The target is the lichenan-specific phosphotransferase enzyme IIB component.

Target sequence: MAKALIICAAGMSSSLMAKKTTEYLQGQGQDITVEAIGATEGNKVIESAAFDLYLISPQTRMYFKQFADLGEKVGRPIVQIPPQAYVPIPTGVAALAKVVTDNL

Starting nanobody, numbered sequentially along the chain: QVQLVESGGGMVQPGGSLRLSCAASGFLPRGYIISWVRRAPGKGPEWVSTILLYSGSTSYADSVKGRFTISRDNAKNTLYLQMNSLKPEDTALYYCATIGSAFFPGGLHWGQGTQVTVSS

The two are predicted to dock like this:
């Protein structure tokens, strides 16, 4: 089972995108879960290396280099979510799911 | 909790222009993303455009690049989608939607939509 984490701005979780993407992936028979956490926890959760992949939301992109440097240090991929993948419609959920599977 | 109201739709001939409005009732934190999504007859929803409220950065679906422009008027708490060079395939019910950290656990905020019909 693989675990991906969305890091979003403003200290709130992106639980809807995480839930829809998890349901999509598991509906396709993939043993992958997606969770979400606020950007204020970003350094700590990346340093823990508890997730296999970290996804940076569009509104958190100003911290991407900081998070990417930390991911390199702990040996975990850090990728940006494109804006079209961060809309909870079927095409957005499928696009986010593809980002997840392409980078695991 | 914010509510979004779309307006400005109508019937227009191919090549014409329309400006859609998305009026927000309530506070829109700068961490929010606002997207325009459309639903053509018999089809599922399609992403059109996004603006990041913090930076003002904009992005567009390939099918509308160069023809549509998303913008905002902070004084009126309103976002716009300027649609130029309209084509019959742009016919759809257009929605604005927001994903914001403060309101995201409760789901996506959809408006009722505004109908755009491009027909000779």
């Amino acid at each position: 089972m693989a675990k991906a984490l969305i890091i979003c701005a403003a200290g709130m979780s992106s639980s809807l995108m995480a839930k829809k993407t998890t349901e999509y992936l598991q509906g396709q028979g993939q043993d992958i879960t997606v969770e979400a956490i606020g950007a204020t926890e970003g350094n700590k959760v990346i340093e823990s290396a508890a997730f296999d992949l970290y996804l940076i939301s569009p509104q958190t992109r100003m911290y991407f280099k900081q998070f990417a440097d930390l991911g390199e240090k702990v040996g975990r991929p850090i990728v940006q979510i494109p804006p079209q993948a961060y809309v909870p419609i079927p095409t957005g959920v499928a696009a986010l799911a593809k980002v997840v599977t392409d980078n695991l | 909790q914010v509510q979004l109201v779309e307006s400005g739709g109508g019937m227009v001939q191919p090549g014409g222009s329309l400006r859609l409005s998305c009026a927000a009732s309530g506070f829109l934190p700068r961490g929010y993303i606002i997207s325009w999504v459309r639903r053509a007859p018999g089809k599922g929803p399609e992403w059109v455009s996004t603006i990041l409220l913090y930076s003002g950065s904009t992005s567009y679906a390939d099918s509308v690049k160069g023809r549509f422009t998303i913008s905002r008027d902070n004084a009126k708490n309103t976002l716009y989608l300027q649609m130029n060079s309209l084509k019959p395939e742009d016919t759809a019910l257009y929605y604005c939607a927001t994903i914001g950290s403060a309101f995201f656990p409760g789901g996506l905020h959809w408006g009722q939509g505004t109908q755009v019909t491009v027909s000779s």

All structures and binding outcomes here are computed predictions, and none comes from an experiment.

## Step 1: CDR1 and CDR2

I33A + S59M gives a much poorer predicted binder than the starting design. Originally, binder I33 lies against target Q59 and Y86, and binder S59 against target P83. With one side chain shortened and the other lengthened, the nanobody has no reliable placement, so contacts cannot show which change is responsible.

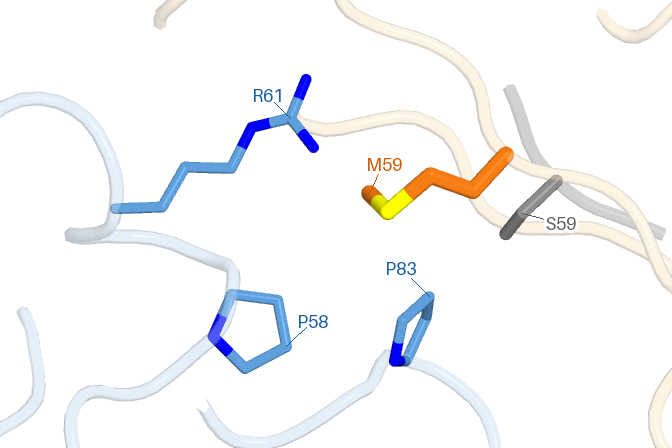
S59M is shown with target P58, R61 and P83, with the old side chain gray, the new one orange and target residues blue. The close-ups each come from a single predicted structure, whose polar contacts are dashed; the text counts only contacts that most of the models share.

## Step 2: CDR3

With I99F + A102V, predicted binding stays about the same, and the starting design is retained. Binder F99 keeps the isoleucine's contacts with target Y86 and P88 and also reaches S13 and M17. Binder residue 102 trades a glancing contact with target M12 for one with S13. The added packing brings no net benefit.

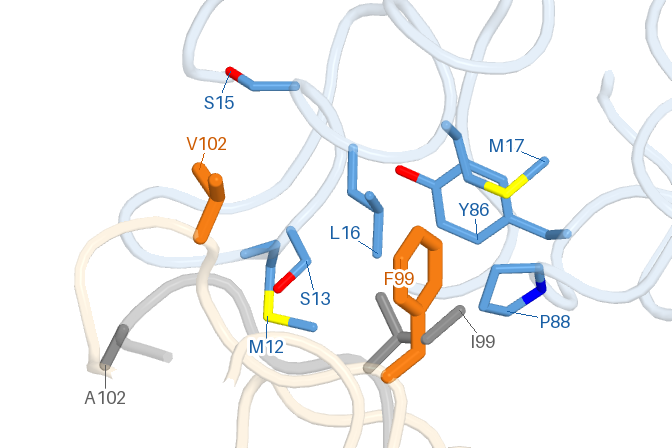
I99F + A102V is shown with target M12, S13, M17, Y86 and P88.

## Step 3: CDR1 and CDR3

The I33F + S101K variant is a much poorer predicted binder than the start. It puts a rigid ring where binder I33 meets target Q59 and Y86, and a charge where binder S101 grazes target M12. Either could be unfavorable, but the modelled complex is too uncertain to tell.

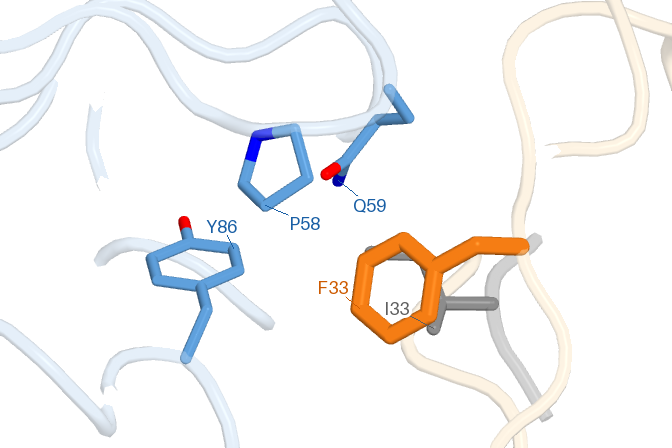
I33F is shown beside target P58, Q59 and Y86.

## Step 4: CDR2 and CDR3

T50V + L108M makes a much poorer predicted binder. In the starting design, binder T50 rests on target P83 and binder L108 on target P88. Removing a hydroxyl and exchanging leucine for flexible methionine look conservative, yet no dependable binding mode emerges, leaving the cause unclear.

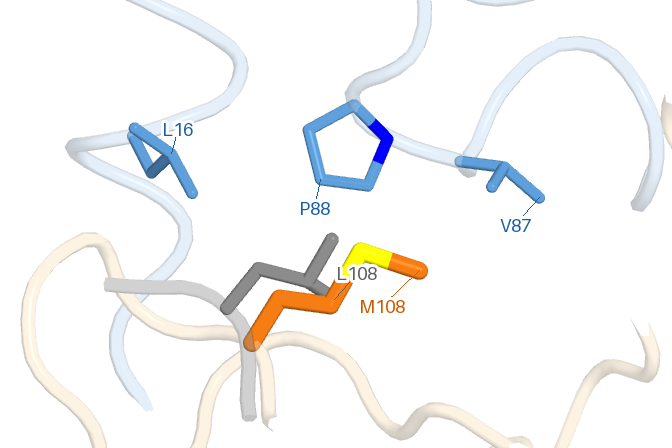
L108M is shown with target L16, V87 and P88.

## Step 5: CDR1 and CDR2

I33W + L52D yields a poorer predicted binder than the start. Binder I33 contacts target Q59 and Y86, and binder L52 contacts target P58 and R61. Aspartate could in principle pair with that arginine, but it sacrifices nonpolar surface, while tryptophan needs much more room. The variant cannot be placed confidently, so its contacts are unknown.

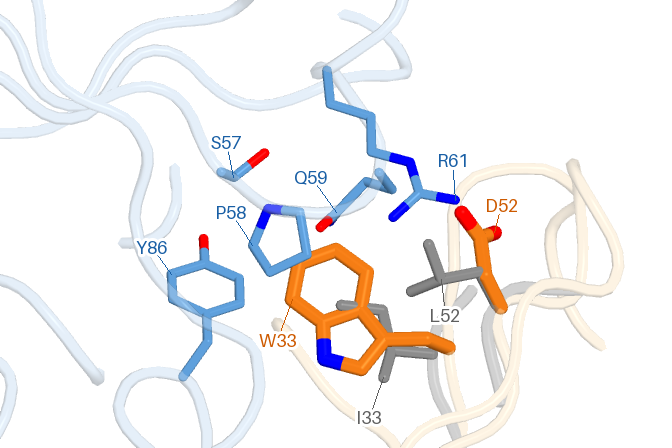
I33W + L52D is laid onto the earlier design's pose, beside target P58, Q59, R61 and Y86.

## Step 6: CDR1 and CDR3

I33L + A102Q is a comparable predicted binder, and the starting design stays. Binder L33 touches target P58 in place of Q59 and Y86, while binder Q102 loses alanine's faint contact with target M12. Position 33 appears to tolerate another aliphatic side chain of the same size.

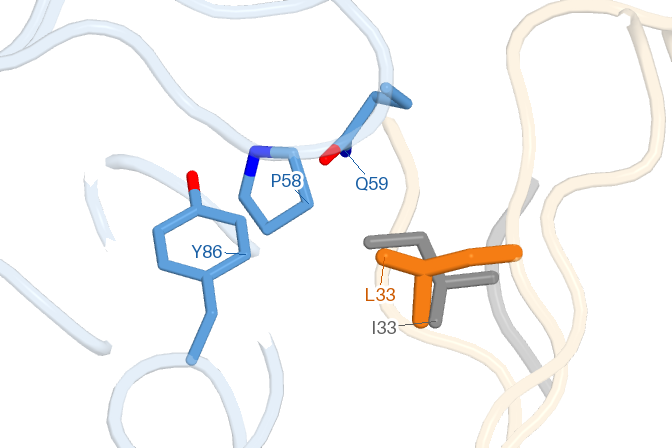
I33L is shown with target P58, Q59 and Y86.

## Step 7: CDR3

P105H + L108W produces a better predicted binder and becomes the best design so far. Where binder L108 reaches only target P88, tryptophan spreads across Y86, V87 and P88, and the nanobody shifts on the target. Binder residue 105 makes no persistent contact before or after. The broad indole ring is therefore the likelier contributor, although the two substitutions are not tested separately.

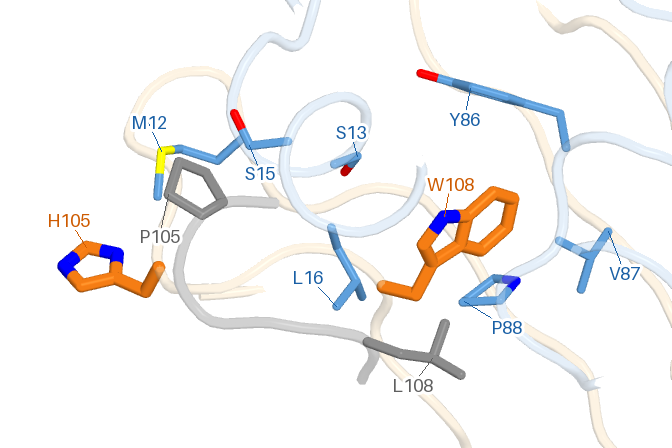
P105H + L108W is shown with target S13, L16, Y86, V87 and P88.

## Step 8: CDR1 and CDR3

Adding I33T + F104Y gives a much poorer predicted binder than the step 7 design. Beforehand, binder I33 sits against target Q59, and binder F104 has no stable partner. Both substitutions introduce a hydroxyl. Reduced nonpolar surface at position 33 may matter, but the variant has no reliable pose to support this.

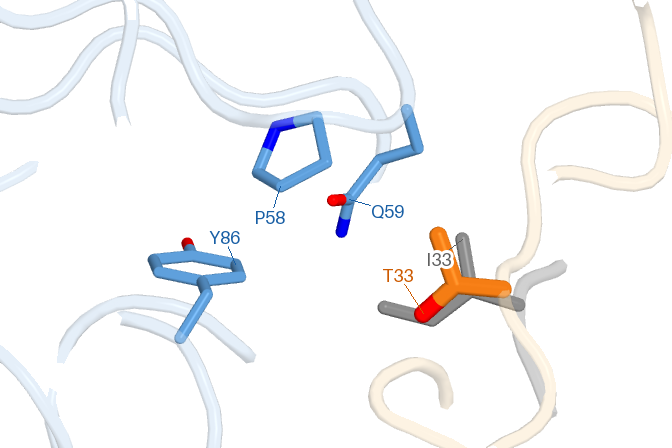
I33T is shown beside target P58, Q59 and Y86.

## Step 9: CDR1 and CDR3

I33Y + W108L is a poorer predicted binder and is not kept. Binder Y33 retains the contact with target Q59, adds packing against Y86 and hydrogen-bonds to that residue's backbone. Leucine at binder position 108 gives up target Y86 and V87, keeping only P88. The new hydrogen bond apparently does not make up for the lost ring.

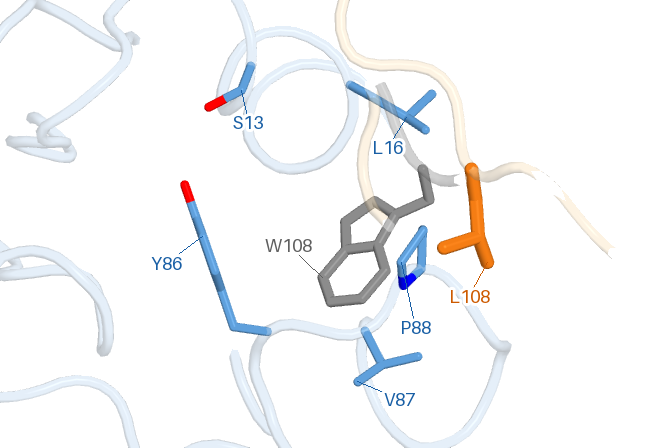
W108L is shown with target S13, L16, Y86, V87 and P88.

## Step 10: CDR2 and CDR3

L52T + F104H results in a poorer predicted binder. Binder L52 lies against target P58 and R61, whereas the shorter, more polar threonine only brushes P58. Binder residue 104 has no lasting contact in either form. The loss at position 52 plausibly outweighs a new contact between framework V37 and target I89.

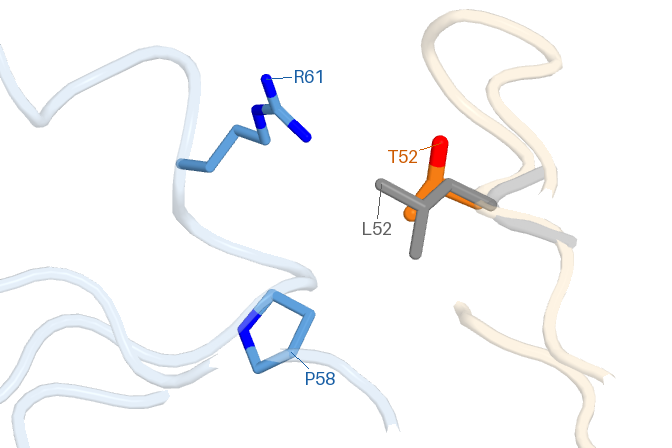
L52T is shown with target P58 and R61.

## Step 11: CDR2

With Y54W + S57Y, the nanobody is a poorer predicted binder than the step 7 design. Binder residue 54 still meets target M62, but binder residue 57 exchanges its hydrogen bond to target R61 for packing. The lost bond or the extra aromatic bulk could account for the decline.

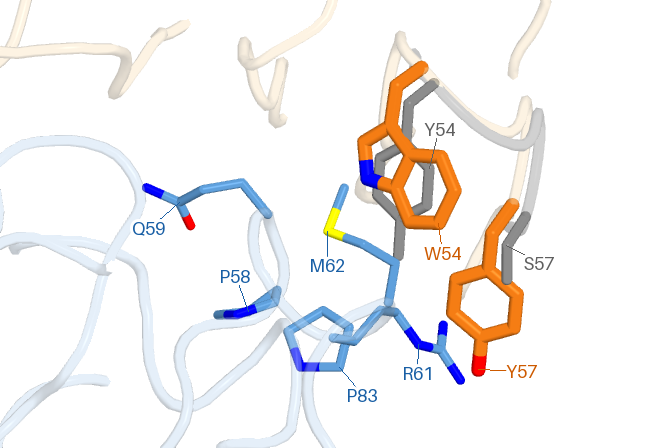
Y54W + S57Y is shown with target P58, Q59, R61, M62 and P83.

## Step 12: CDR3

I99P + F103H is a better predicted binder, and both substitutions carry forward. Binder I99 at this stage only grazes target S13 and Q59, and proline adds an equally light touch on Y86. Binder residue 103 engages nothing consistently, before or after. The contacts do not explain the gain, though proline may restrict the loop to a favorable shape.

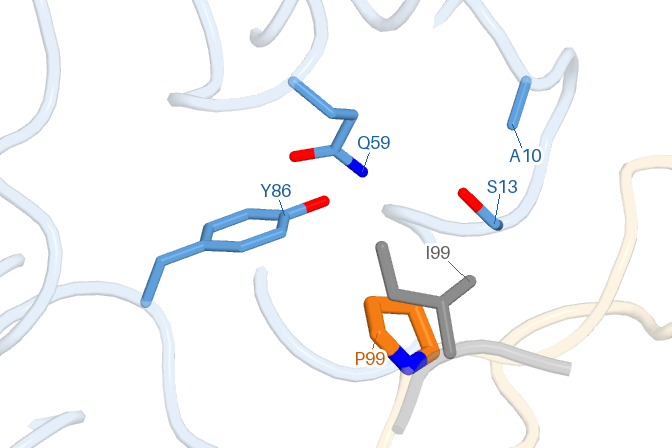
I99P is shown with target A10, S13, Q59 and Y86.

## Step 13: CDR1 and CDR3

I33M + A102G gives a better predicted binder, which becomes the best design so far. Binder M33 keeps isoleucine's contacts with target Q59 and Y86 and extends to P58. Binder residue 102, which skims target G11 and M12 as alanine, now skims only M12.

Elsewhere, binder S59 leaves target P83, while target S13 gains hydrogen bonds with binder W108 and the backbones of binder G100 and G106. Unbranched methionine may fit its site more closely, and glycine may let CDR3 settle around S13, but their contributions cannot be separated.

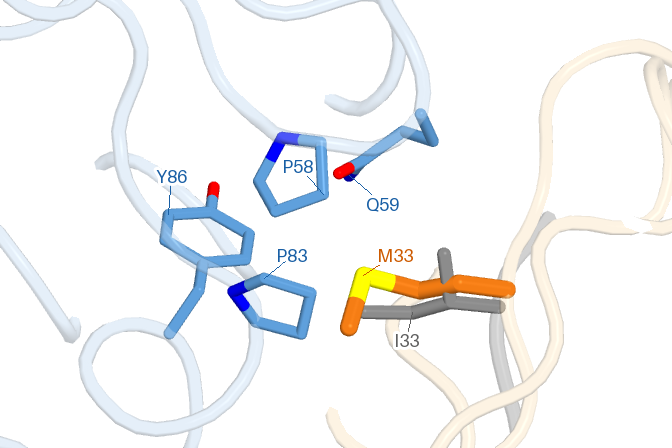
I33M is shown with target P58, Q59, P83 and Y86.

## Step 14: CDR1 and CDR3

G31L + W108L is a much poorer predicted binder than the step 13 design. Binder W108 hydrogen-bonds to the target S13 backbone and contacts S13, L16, M17, Y86, V87 and P88. Leucine, smaller and lacking a side-chain donor, retains only P88. Binder L31 loses glycine's light contacts with target Q59 and M62.

Although binder Y32 gains target A9 and Q59, binder M33 loses target Y86 and binder G100 loses its bonds to target S13. As in step 9, the pattern suggests that the tryptophan acts as an anchor.

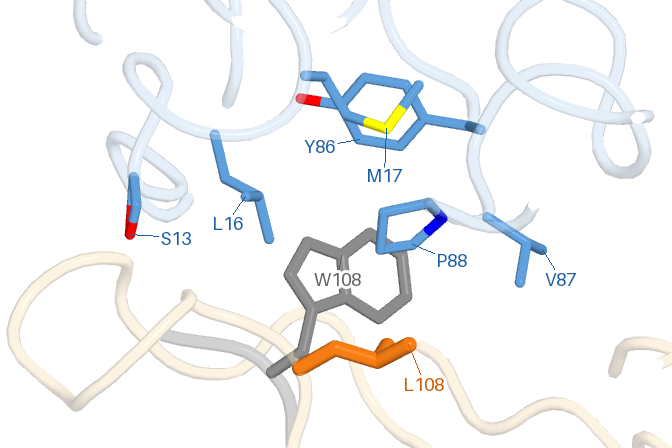
W108L is shown with target S13, L16, M17, Y86, V87 and P88.

## Step 15: CDR2 and CDR3

L52Y + S101Y makes a much poorer predicted binder. Binder Y52 still meets target P58 and R61, and the faint contacts of binder residue 101 move from target G11 and M12 to A10 and G11. Binder S57 gains a hydrogen bond to target R61, but binder M33, Y54 and G100 respectively lose target Q59, M62 and a bond to S13. The larger rings seem to unsettle neighboring interactions.

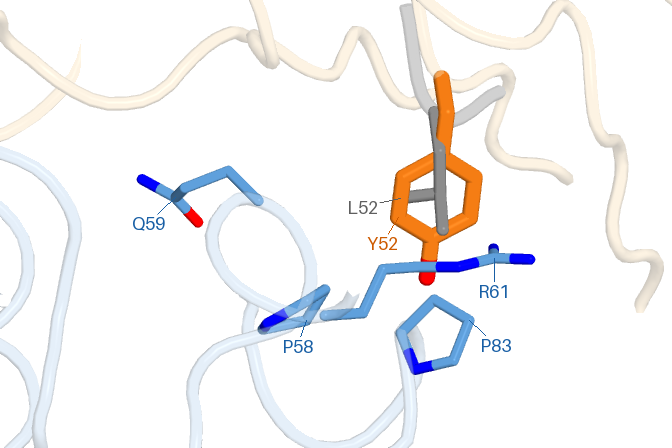
L52Y is shown with target P58, Q59, R61 and P83.

## Step 16: CDR1 and CDR3

The Y32F + G107L variant is a poorer predicted binder. Binder residue 32 grazes target Q59 with or without its hydroxyl, while binder L107 loses glycine's slight contacts with target M12 and S13. Binder G100 and W108 both stop hydrogen-bonding to target S13, suggesting that a side chain at position 107 distorts the loop.

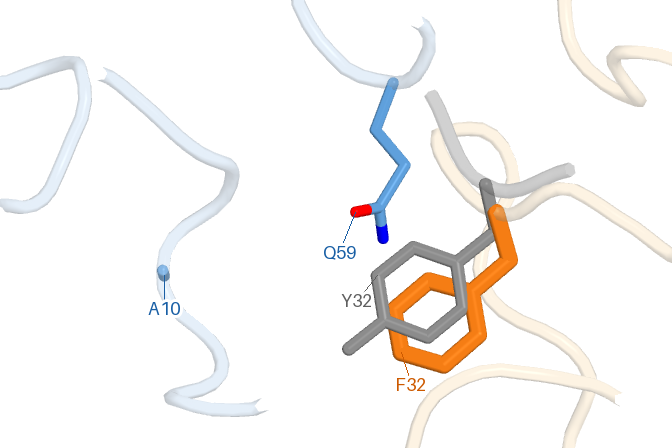
Y32F is shown with target A10 and Q59.

## Step 17: CDR1 and CDR3

M33H + G102M yields a much poorer predicted binder. Binder H33 hydrogen-bonds to target Q59 and keeps Y86 but loses P58. Binder M102 rests against target G11, where glycine only brushes M12. Binder G100, G106 and W108 each lose a hydrogen bond to target S13, which probably costs more than the new contacts provide.

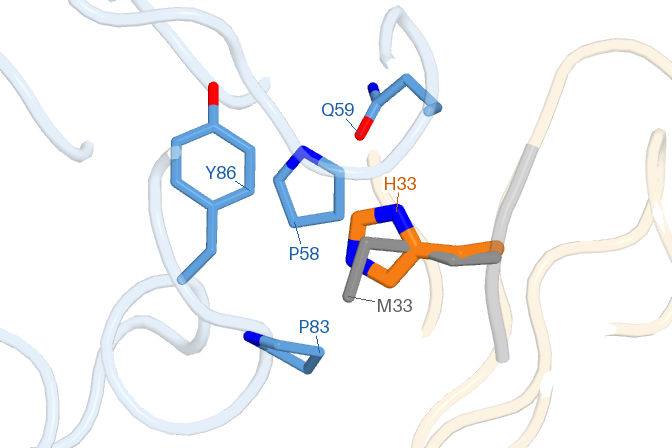
M33H is shown with target P58, Q59, P83 and Y86.

## Step 18: CDR2

With L52M + Y54G, the design is a poorer predicted binder. Binder M52 keeps target P58 but trades R61 for Q59, and removing the ring at position 54 forfeits target M62. Framework W47 gains target V87, yet binder M33 loses target Q59, and binder G100 and G106 lose their bonds to the target S13 backbone. CDR2 packing may thus help hold CDR3 in position.

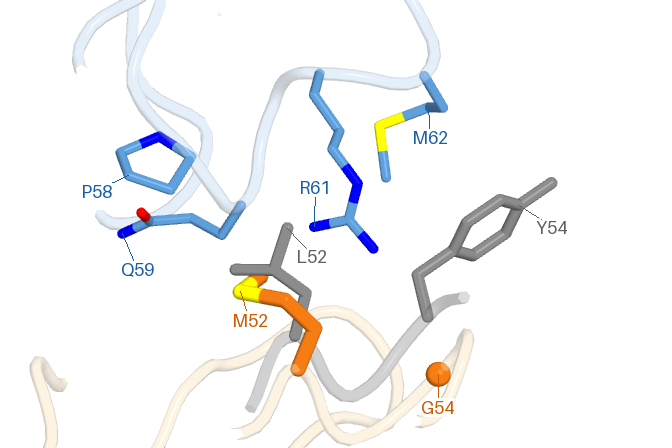
L52M + Y54G is shown with target P58, Q59, R61 and M62.

## Step 19: CDR3

G100I + G107V is a much poorer predicted binder than the step 13 design. Binder I100 merely grazes target G11 instead of hydrogen-bonding to S13, and binder V107 loses light contacts with target M12 and S13. Binder G106 and W108 also lose their bonds to target S13, and W108 leaves target M17. These β-branched residues probably disfavor the backbone shape that glycine allows.

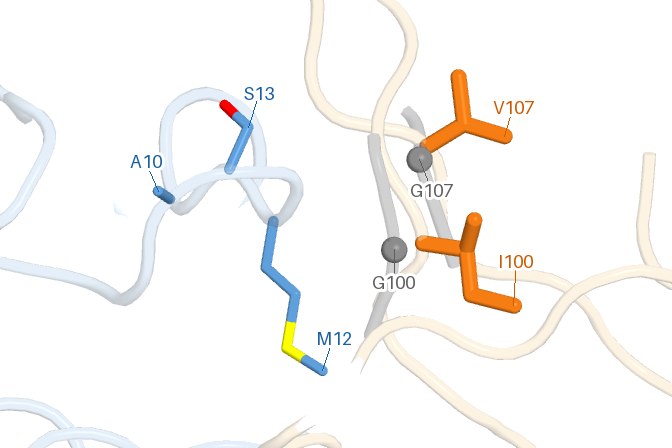
G100I + G107V is shown with target A10, M12 and S13.

## Overall result

The best design comes from step 13 and carries I33M + I99P + A102G + F103H + P105H + L108W. It is a much better predicted binder than the start, with a confidently modelled interface.

Final sequence: QVQLVESGGGMVQPGGSLRLSCAASGFLPRGYMISWVRRAPGKGPEWVSTILLYSGSTSYADSVKGRFTISRDNAKNTLYLQMNSLKPEDTALYYCATPGSGHFHGGWHWGQGTQVTVSS

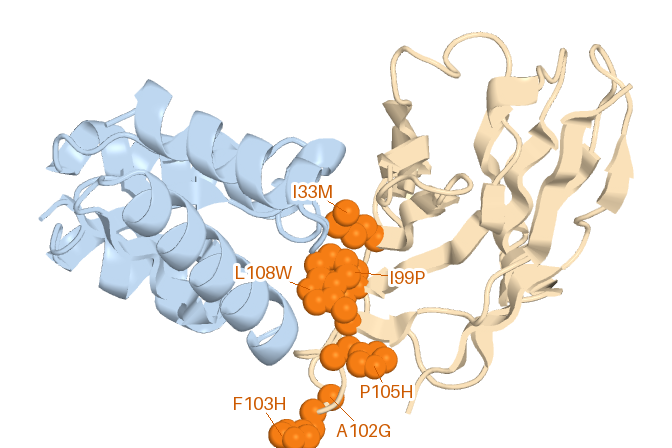
The final complex is shown with the target pale blue, the binder pale orange and side chains that differ from the start as orange spheres.

## What the predictions favor

Because substitutions come in pairs, preferences at single positions are inferences. The predictions favor tryptophan at binder position 108, bridging target S13, L16 and M17 to the stretch from Y86 to P88. They also favor a CDR3 with P99 and glycines at 100, 102, 106 and 107, whose backbone can hydrogen-bond to target S13.

On the neighboring surface, the favored binder residues are flexible, nonpolar M33 against target P58, Q59 and Y86, aliphatic L52 against target P58 and R61, and aromatic Y54 against target M62. Binder W47 and T50 cover the target's P83 and Q84 patch, while framework P45 and W110 cover its P88 and I89 patch.

The changes to avoid are those seen in poorer predicted binders: returning position 108 to leucine, replacing the glycines at 100, 102 or 107 with bulky residues, putting small or aromatic side chains at 33, and replacing L52 or Y54. A new local contact is not favored when it comes at the expense of the hydrogen bonds around target S13.